# Mutations in an antibody Fv against a bacterial ABM domain-containing protein

Target, an ABM domain-containing protein: MNDDRTGQIAVVFVSIRNDADAAGYGEAAVAMDALAATQSGYRGVDSARDAGGMGITVSYWADDAAAIAWRDHPEHTAIRERGRALWYDSYSVNVTRIERAYAWSRP

Starting Fv, numbered sequentially along each chain: VH: QVQLVQSGAEVKKPGASVKVSCKASGYTFKDAIYNWMRQAPGQGLEWMGWIHRWNRNTTYADKFQGRVTFTLDTSISTAYMELSRLRSDDTAVYYCARLEILANGEIYDYWGQGTLVTVSS VL: DVVMTQSPLSLPVTLGQPASISCRSSQSVLYNGRTNLLHWYLQKPGQSPQLLIYLGSRRASGVPDRFSGSGSGTDFTLKISRVEAEDVGVYYCMQFAQMPFTFGQGTKLEIK

The predicted pose of the binder on its target:
């Protein structure tokens, strides 16, 4: 967990993934990890996917402009299009501003 | 074949500025991120920052903030790094590089040949 | 800043023998619990750096399979199973998990 995220933009991506092209999905995921980490205003990511294909990814951005730039990044757009064509049965995106934040770690 | 060709060596006095060019040839990736690194003689590599071609965002390493400017001229596929108020410890080989992983997993890792900047009185 | 510490800094090796280079980061470079944002470069004498291993363990195109990368999080190792004359140069690890991106000090590999 990072420090205080108050004021950051959280982009919540929830999806249902199918079984198609598992290797291609894995390669794309690694490529997007590397790309996102190099974007201006990037502040981290949390993600998980269950055995049933439901996945949740929350990406964190310094401000709305950074989140919009990432949304509109040509490589990210290409991956989103491949996801609609191949990997996902459905997904949703909710863009939020973090109003309060807390973090705890076991000492 | 993608190549990054940098401008030639420069000799500068303390207090001056230098502008190094980095021209992409062969294939120009429109989403390019142009990184700048330097390497003092006999020393390791140091990242100076980057500029994104597609949205022109810049990031400068704190050490260089206020002295370095990155710009792009997309009409001639050229990135520029300008370093001002030069000191003798700015003597180094300066590199531009495109360091990217594409959506299909391909790696773009291309470095210019380096530009020696010598700062001496 | 994330400090990258390489060991050894000087590595004399007999031709045909293995070599191992360590890179340790002061903070984890593991992104999203799955991707190590770390590359290995070789800078041969008089040349620009060239990519050997990307994302901790993946060989770049054209890199012989005698080169391998391993590790995760904070501890990474580059191995050369049998050193050849063309392997001479300075090896750098680089992290890009946090800005500023940082390099290790370099490991100079020489044939003794």
């Amino acid at each position: 967990m990072n420090d205080d995220r108050t004021g950051q933009i959280a982009v919540v991506f929830v999806s249902i993934r199918n079984d198609a092209d598992a290797a291609g999905y894995g390669e794309a995921a690694v490529a997007m990890d590397a790309l996102a980490a190099t974007q201006s205003g990037y502040r981290g990511v949390d993600s998980a996917r269950d055995a049933g294909g439901m996945g949740i990814t929350v990406s964190y951005w310094a401000d709305d402009a950074a989140a919009i730039a990432w949304r509109d990044h040509p490589e990210h757009t290409a991956i989103r299009e491949r996801g609609r064509a191949l990997w996902y049965d459905s997904y949703s995106v909710n863009v939020t501003r973090i109003e309060r934040a807390y973090a705890w770690s076991r000492p | 074949q993608v190549q990054l060709v940098q401008s030639g060596a420069e000799v500068k006095k303390p207090g001056a500025s230098v502008k190094v060019s980095c021209k992409a040839s062969g294939y120009t990736f429109k989403d390019a991120i142009y990184n700048w690194m330097r390497q003092a003689p006999g020393q390791g590599l140091e990242w100076m920052g980057w500029i994104h071609r597609w949205n022109r965002n810049t990031t400068y390493a704190d050490k260089f903030q206020g002295r370095v400017t990155f710009t792009l001229d997309t009409s001639i596929s050229t990135a520029y790094m300008e370093l001002s108020r030069l000191r003798s410890d700015d003597t180094a080989v300066y590199y531009c590089a495109r360091l990217e992983i594409l959506a299909n997993g391909e790696i773009y890792d291309y470095w210019g040949q380096g530009t020696l900047v010598t700062v001496s009185s | 800043d994330v400090v990258m510490t390489q060991s050894p800094l000087s590595l004399p090796v007999t031709l045909g023998q293995p070599a191992s280079i360590s890179c340790r980061s002061s903070q984890s470079v593991l992104y999203n619990g799955r991707t190590n944002l770390l590359h290995w470069y070789l800078q041969k004498p008089g040349q620009s750096p060239q990519l050997l291993i990307y994302l901790g363990s993946r060989r770049a195109s054209g890199v012989p399979d005698r080169f391998s990368g391993s590790g995760s999080g904070t501890d990474f190792t580059l191995k050369i199973s049998r050193v050849e004359a063309e392997d001479v140069g300075v090896y750098y690890c680089m992290q890009f998990a946090q800005m500023p991106f940082t390099f290790g000090q370099g490991t100079k590999l020489e044939i003794k």

All complexes here are modelled, and the binding outcomes drawn from them are predictions, not measurements.

## The heavy-chain loops

Step 1. After heavy N57D, how well does the antibody bind?

Prediction: Probably better than the start. In CDR-H2, heavy N57 rests against target loop residue S40, whereas aspartate hydrogen-bonds to its side chain and backbone. A carboxylate is a strong acceptor, which may explain the gain. This variant becomes the baseline.

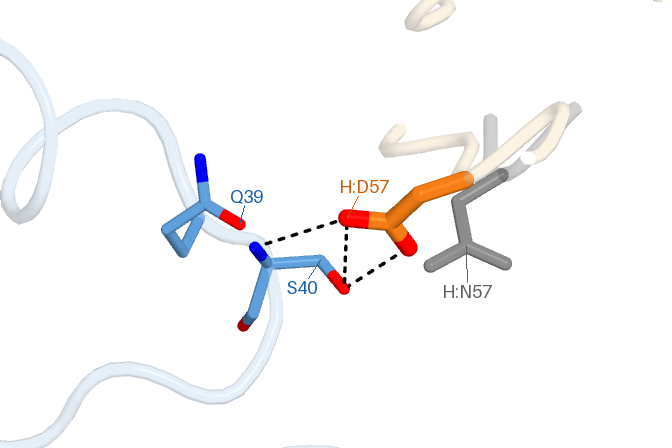
Heavy N57D beside target Q39 and S40, with the old side chain gray, the new one orange and target residues blue. Here and below, any dashes link polar atoms that lie close in one sampled model; only those that persist from model to model count as bonds in the text.

Step 2. Is binding preserved, improved or reduced following heavy D31S and G105A?

Prediction: Greatly reduced, with no reliable pose. In the baseline, heavy D31 in CDR-H1 hydrogen-bonds to target H73, and heavy G105 in CDR-H3 grazes target E27 and A31. Replacing glycine may crowd or strain the loop, but neither mutation is tested alone.

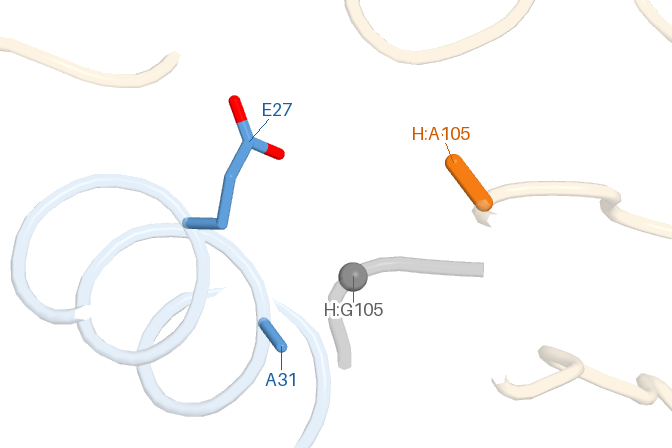
Heavy G105A laid onto the baseline pose, near target E27 and A31.

Step 3. What is the binding outcome of heavy H52N?

Prediction: Severely impaired binding. Heavy H52 in CDR-H2 lies against target T38 and hydrogen-bonds to its backbone, while the variant cannot be placed with confidence. Asparagine is also polar, so the reach and shape of the histidine ring probably matter.

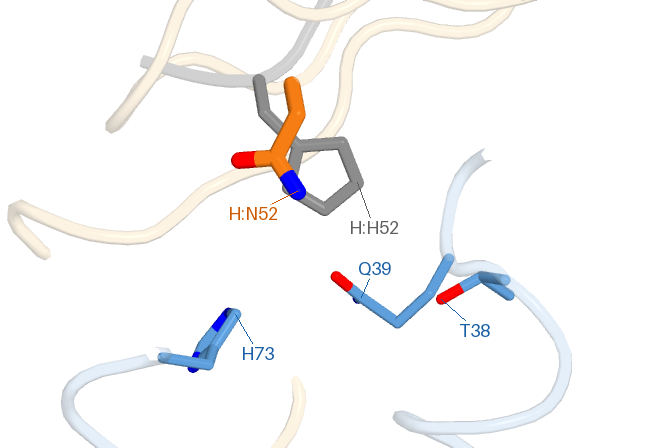
Heavy H52N with target T38, Q39 and H73.

## CDR-L1 and CDR-H3

Step 4. Does combining light R34K and L37Y help or hurt?

Prediction: It hurts badly, leaving no dependable complex. In the baseline's CDR-L1, light R34 touches target A29 and forms a salt bridge with target D33, while light L37 sits on target A34. Lysine keeps the charge but changes the geometry, and tyrosine may be too bulky against this helix. Either could be responsible.

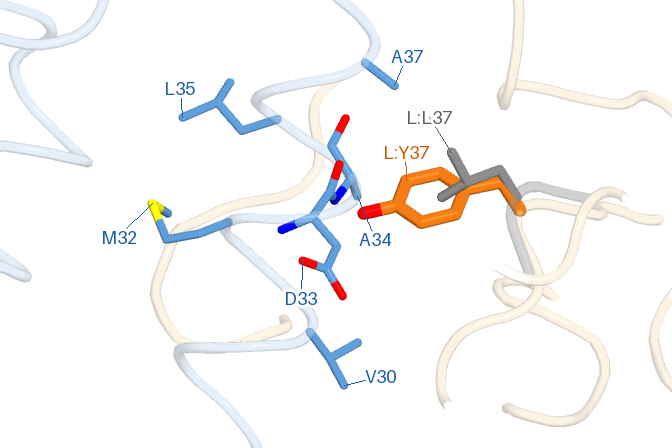
Light L37Y laid onto the baseline pose, near target V30, D33, A34 and A37.

Step 5. How do light Y31F and N32L affect recognition of the target?

Prediction: Recognition suffers greatly, and the pose is uncertain. In the baseline, light Y31 hydrogen-bonds to target Y42 and light N32 to target S47, and both touch target V45. Neither replacement side chain can hydrogen-bond, though the pair does not reveal which loss matters.

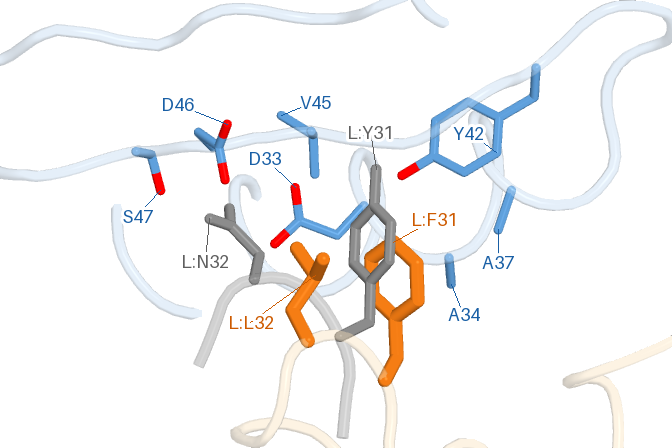
Light Y31F and N32L with target D33, Y42, V45 and S47.

Step 6. Would swapping in heavy L102R be an upgrade for binding?

Prediction: No, a large downgrade. Heavy L102 in CDR-H3 only brushes target A31 and E75. Arginine forms a salt bridge with that glutamate, but the pose shifts. Heavy H52 gains contact with target Q39 and S40, while heavy W50 loses target Q39 and heavy W54 loses target D72 and H73. The rearrangement seems to cost more than the charge pair provides.

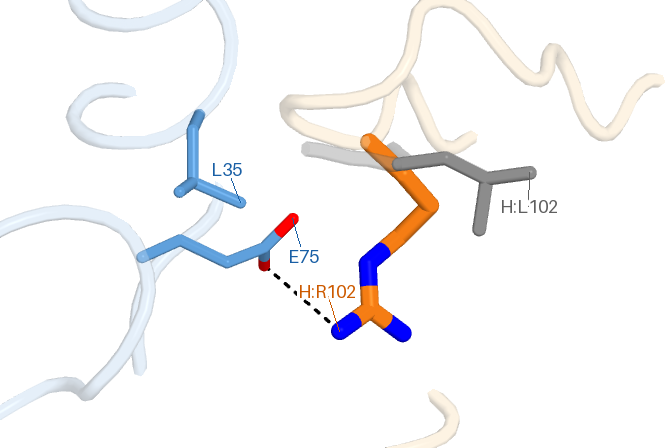
Heavy L102R near target L35 and E75, with the old binder laid onto the new pose.

Step 7. After light Y31P and R34Q, how well does the antibody bind?

Prediction: Probably far less well, and no trustworthy pose emerges. Glutamine cannot keep the salt bridge from light R34 to target D33. Proline removes the ring that meets target D33, Y42 and V45, and it may also distort CDR-L1.

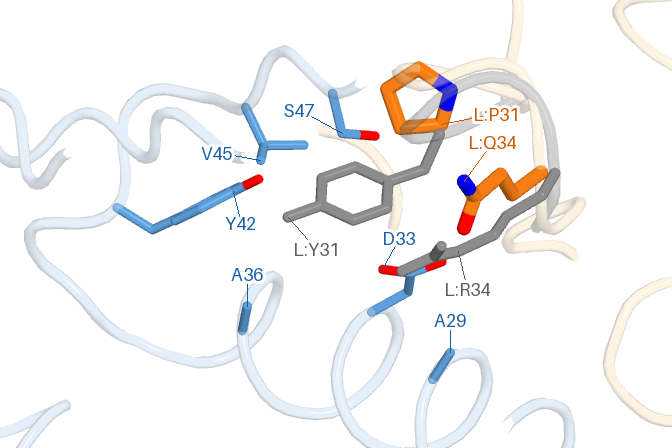
Light Y31P and R34Q laid onto the baseline pose, near target A29, D33, Y42 and V45.

## Around target T38 and S40

Step 8. Is binding preserved, improved or reduced following heavy I33L and H52L?

Prediction: Reduced. Leucine at heavy 33 in CDR-H1 keeps isoleucine's contact with target T38, but leucine at heavy 52 hardly reaches that residue and cannot bond to its backbone. Light F96 gains contact with target T38, yet hydrogen bonds vanish from heavy D31 to target H73 and from heavy D57 to the target S40 backbone. Heavy D31 also sits near the like-charged target E75. A poorer polar fit is a plausible cause.

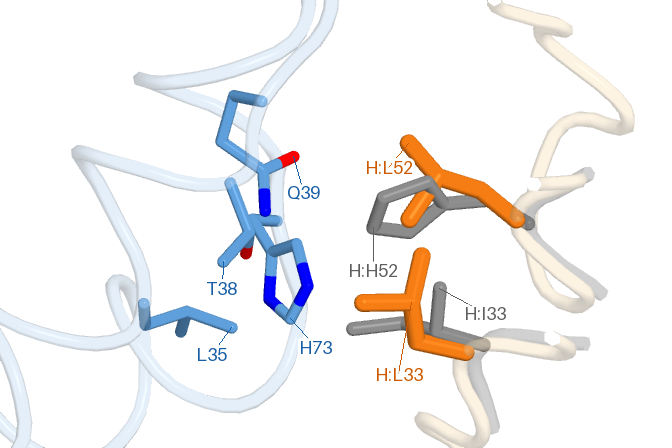
Heavy H52L and I33L with target L35, T38, Q39 and H73.

Step 9. What is the binding outcome of heavy I33Y?

Prediction: Strongly impaired binding, without a credible pose. Heavy I33 lies against target T38, and a large aromatic ring probably does not fit that space.

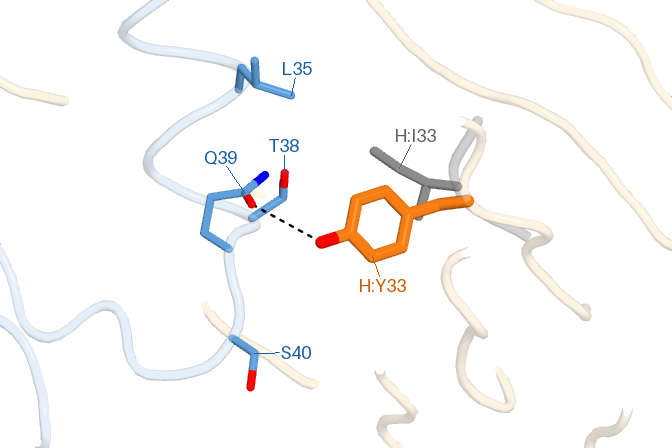
Heavy I33Y with target L35, T38, Q39 and S40.

Step 10. Do heavy D31S and D57S together help or hurt?

Prediction: They hurt greatly, and the antibody's placement becomes unclear. In the baseline, heavy D31 hydrogen-bonds to target H73 and heavy D57 to target S40. Serine is shorter and uncharged, so it may miss these partners, but the two effects are not separated here.

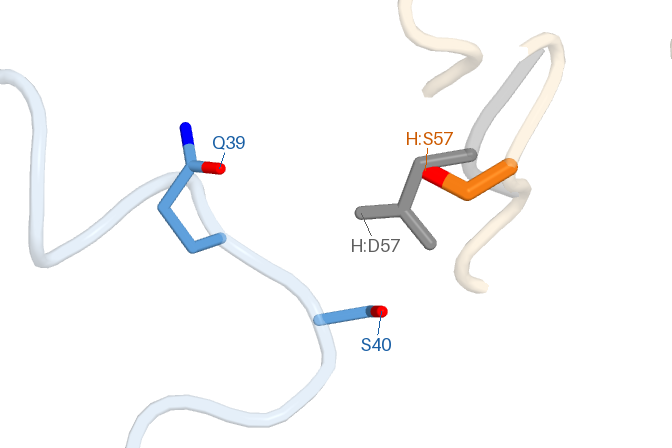
Heavy D57S laid onto the baseline pose, beside target Q39 and S40.

## Across the heavy and light loops

Step 11. How do heavy I101H and light N32H affect recognition?

Prediction: Recognition suffers severely, with no convincing complex. Heavy I101 in CDR-H3 covers target A31, A34 and L35, a nonpolar helix patch that probably suits histidine poorly. At light 32, the ring may disturb asparagine's fit against target V45 and its hydrogen bond to target S47.

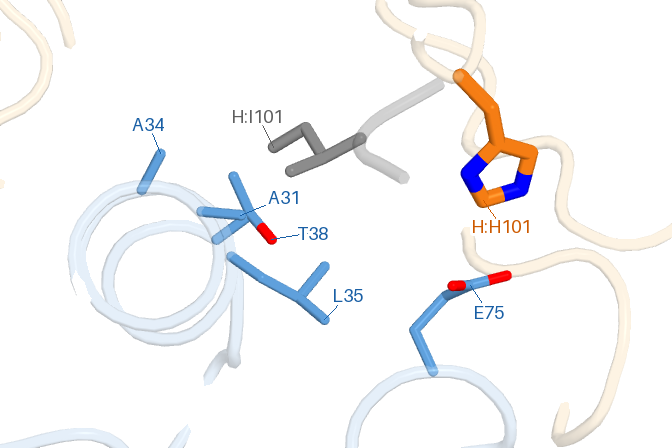
Heavy I101H laid onto the baseline pose, near target A31, A34 and L35.

Step 12. Would swapping in heavy D31S and light Y31V be an upgrade?

Prediction: Yes, a large one, and this becomes the baseline. Heavy 31 trades its hydrogen bond to target H73 for one to target E75. Light V31 still touches target D33 but gives up target Y42 and V45, so the tyrosine appears dispensable.

Elsewhere, heavy T59 gains a hydrogen bond to target S40, heavy H52 meets target Q39, and heavy L102 meets target E75. Heavy I33 loses target T38, and heavy D57 loses its bond to the target S40 backbone. Smaller side chains may let the interface settle differently. Heavy D31S also appears in steps 2 and 10, so its outcome seems to depend on the accompanying mutation.

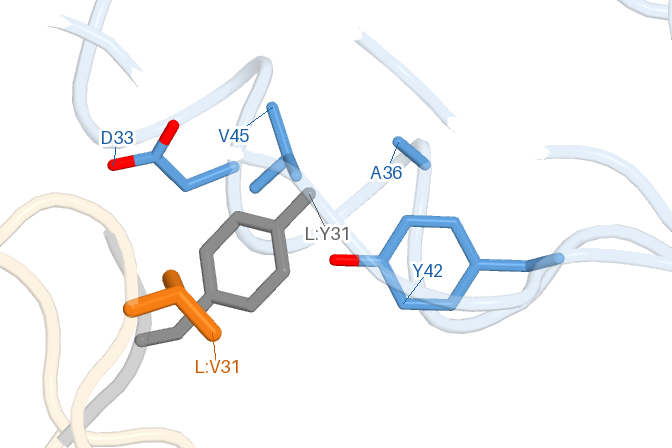
Light Y31V with target D33, A36, Y42 and V45.

Step 13. After heavy S31D and L102H, how well does the antibody bind?

Prediction: Probably about as well as before, so the baseline stays. Heavy 31 switches from target E75 back to H73, and histidine at heavy 102 only skims the glutamate that leucine rests on. Heavy I33 regains target T38, while packing is lost between heavy W54 and target A69 and between heavy A103 and target E75. Unless the mutations offset each other, this suggests that light V31 supplies much of the previous gain.

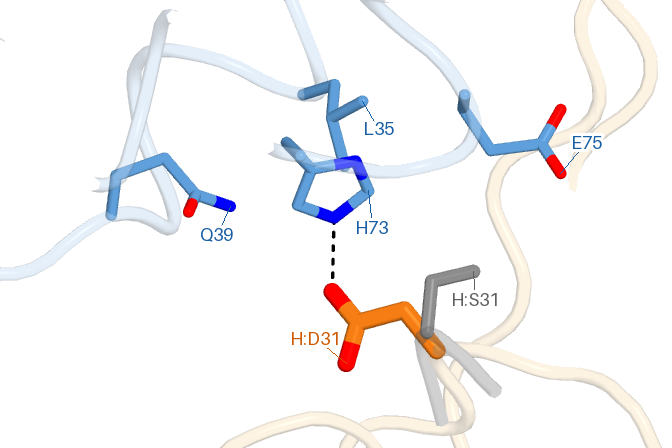
Heavy S31D with target L35, Q39, H73 and E75.

Step 14. Is binding preserved, improved or reduced following heavy D57N and light N32Q?

Prediction: Sharply reduced, with no reliable pose. Heavy D57 hydrogen-bonds to target S40, and its mutation reverses step 1. Light N32 hydrogen-bonds to target D33 and S47, including the latter's backbone, an arrangement for which glutamine may be too long. Both could contribute.

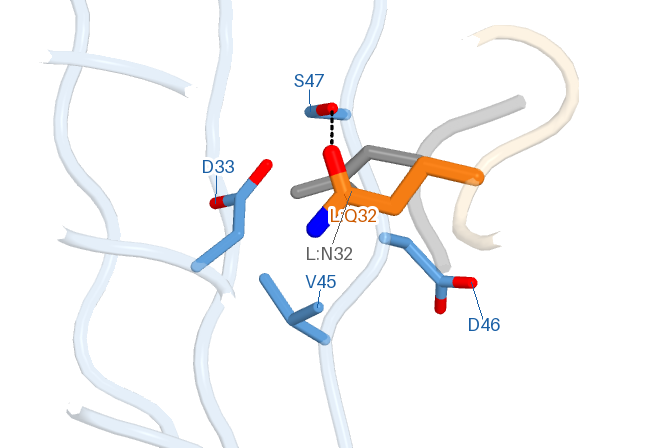
Light N32Q with target D33, V45, D46 and S47.

Step 15. What is the binding outcome of heavy I33N and W50L?

Prediction: Improved binding, and both mutations are kept. Heavy W50 in CDR-H2 touches target T38 and Q39 and hydrogen-bonds to target S40, whereas leucine only grazes target T38. Heavy 33 makes little contact before or after.

Heavy H52 and light M99 gain packing against target T38, and heavy T58 gains a backbone hydrogen bond to target S40. Heavy S31 and L102 lose target E75, and heavy D57 loses its bond to target S40. Less bulk may let neighbours approach, but these mixed changes do not clearly explain the gain.

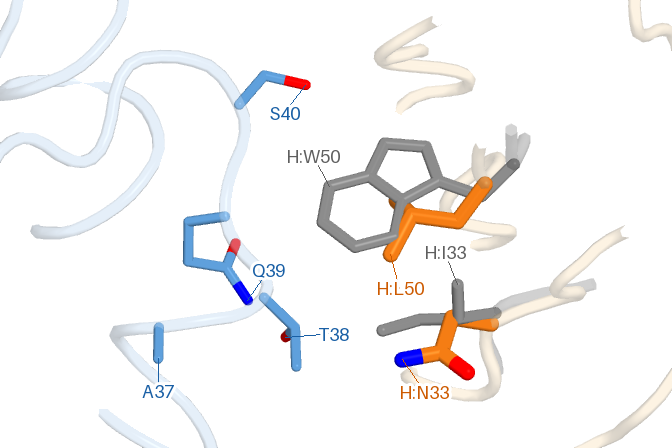
Heavy W50L and I33N with target A37, T38, Q39 and S40.

## The whole interface

The best design comes from step 15 and carries heavy D31S, I33N, W50L and N57D with light Y31V. It is predicted to bind far better than the start, with a confidently modelled interface.

Its sequence: VH: QVQLVQSGAEVKKPGASVKVSCKASGYTFKSANYNWMRQAPGQGLEWMGLIHRWNRDTTYADKFQGRVTFTLDTSISTAYMELSRLRSDDTAVYYCARLEILANGEIYDYWGQGTLVTVSS VL: DVVMTQSPLSLPVTLGQPASISCRSSQSVLVNGRTNLLHWYLQKPGQSPQLLIYLGSRRASGVPDRFSGSGSGTDFTLKISRVEAEDVGVYYCMQFAQMPFTFGQGTKLEIK

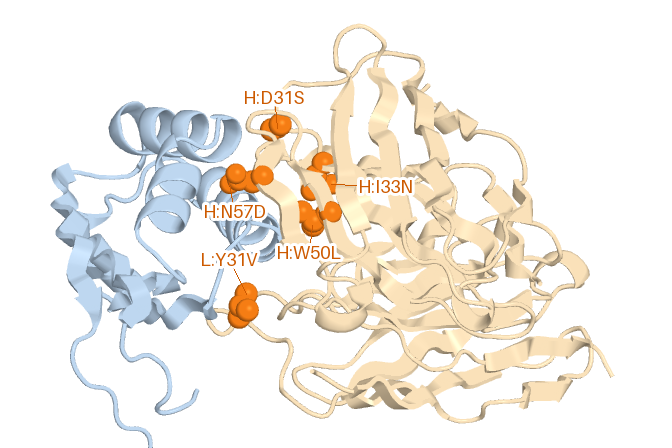
The final complex, with the target pale blue, the binder pale orange and side chains that differ from the start as orange spheres.

What does this target want from a binder?

The predictions favor polar partners around target D33: light N32 and T35 for hydrogen bonds, and light R34 for a salt bridge. Target A31 and A34 take nonpolar cover, shared among heavy I101, light L37 and light F96. Target T38 suits heavy H52 at its backbone, with light M99 and F101 alongside, while target S40 takes hydrogen bonds from heavy T58 and T59. Heavy W54 spreads an aromatic surface over target A69 and D72 to P74, and heavy A103 meets target E75 and I79.

The predictions also favor aspartate at heavy 57 and, in the combinations tested, smaller side chains at light 31 and heavy 50. They argue against asparagine at heavy 52, tyrosine at heavy 33 and arginine at heavy 102. Replacing light N32 or R34 looks risky too, although that evidence comes only from paired mutations.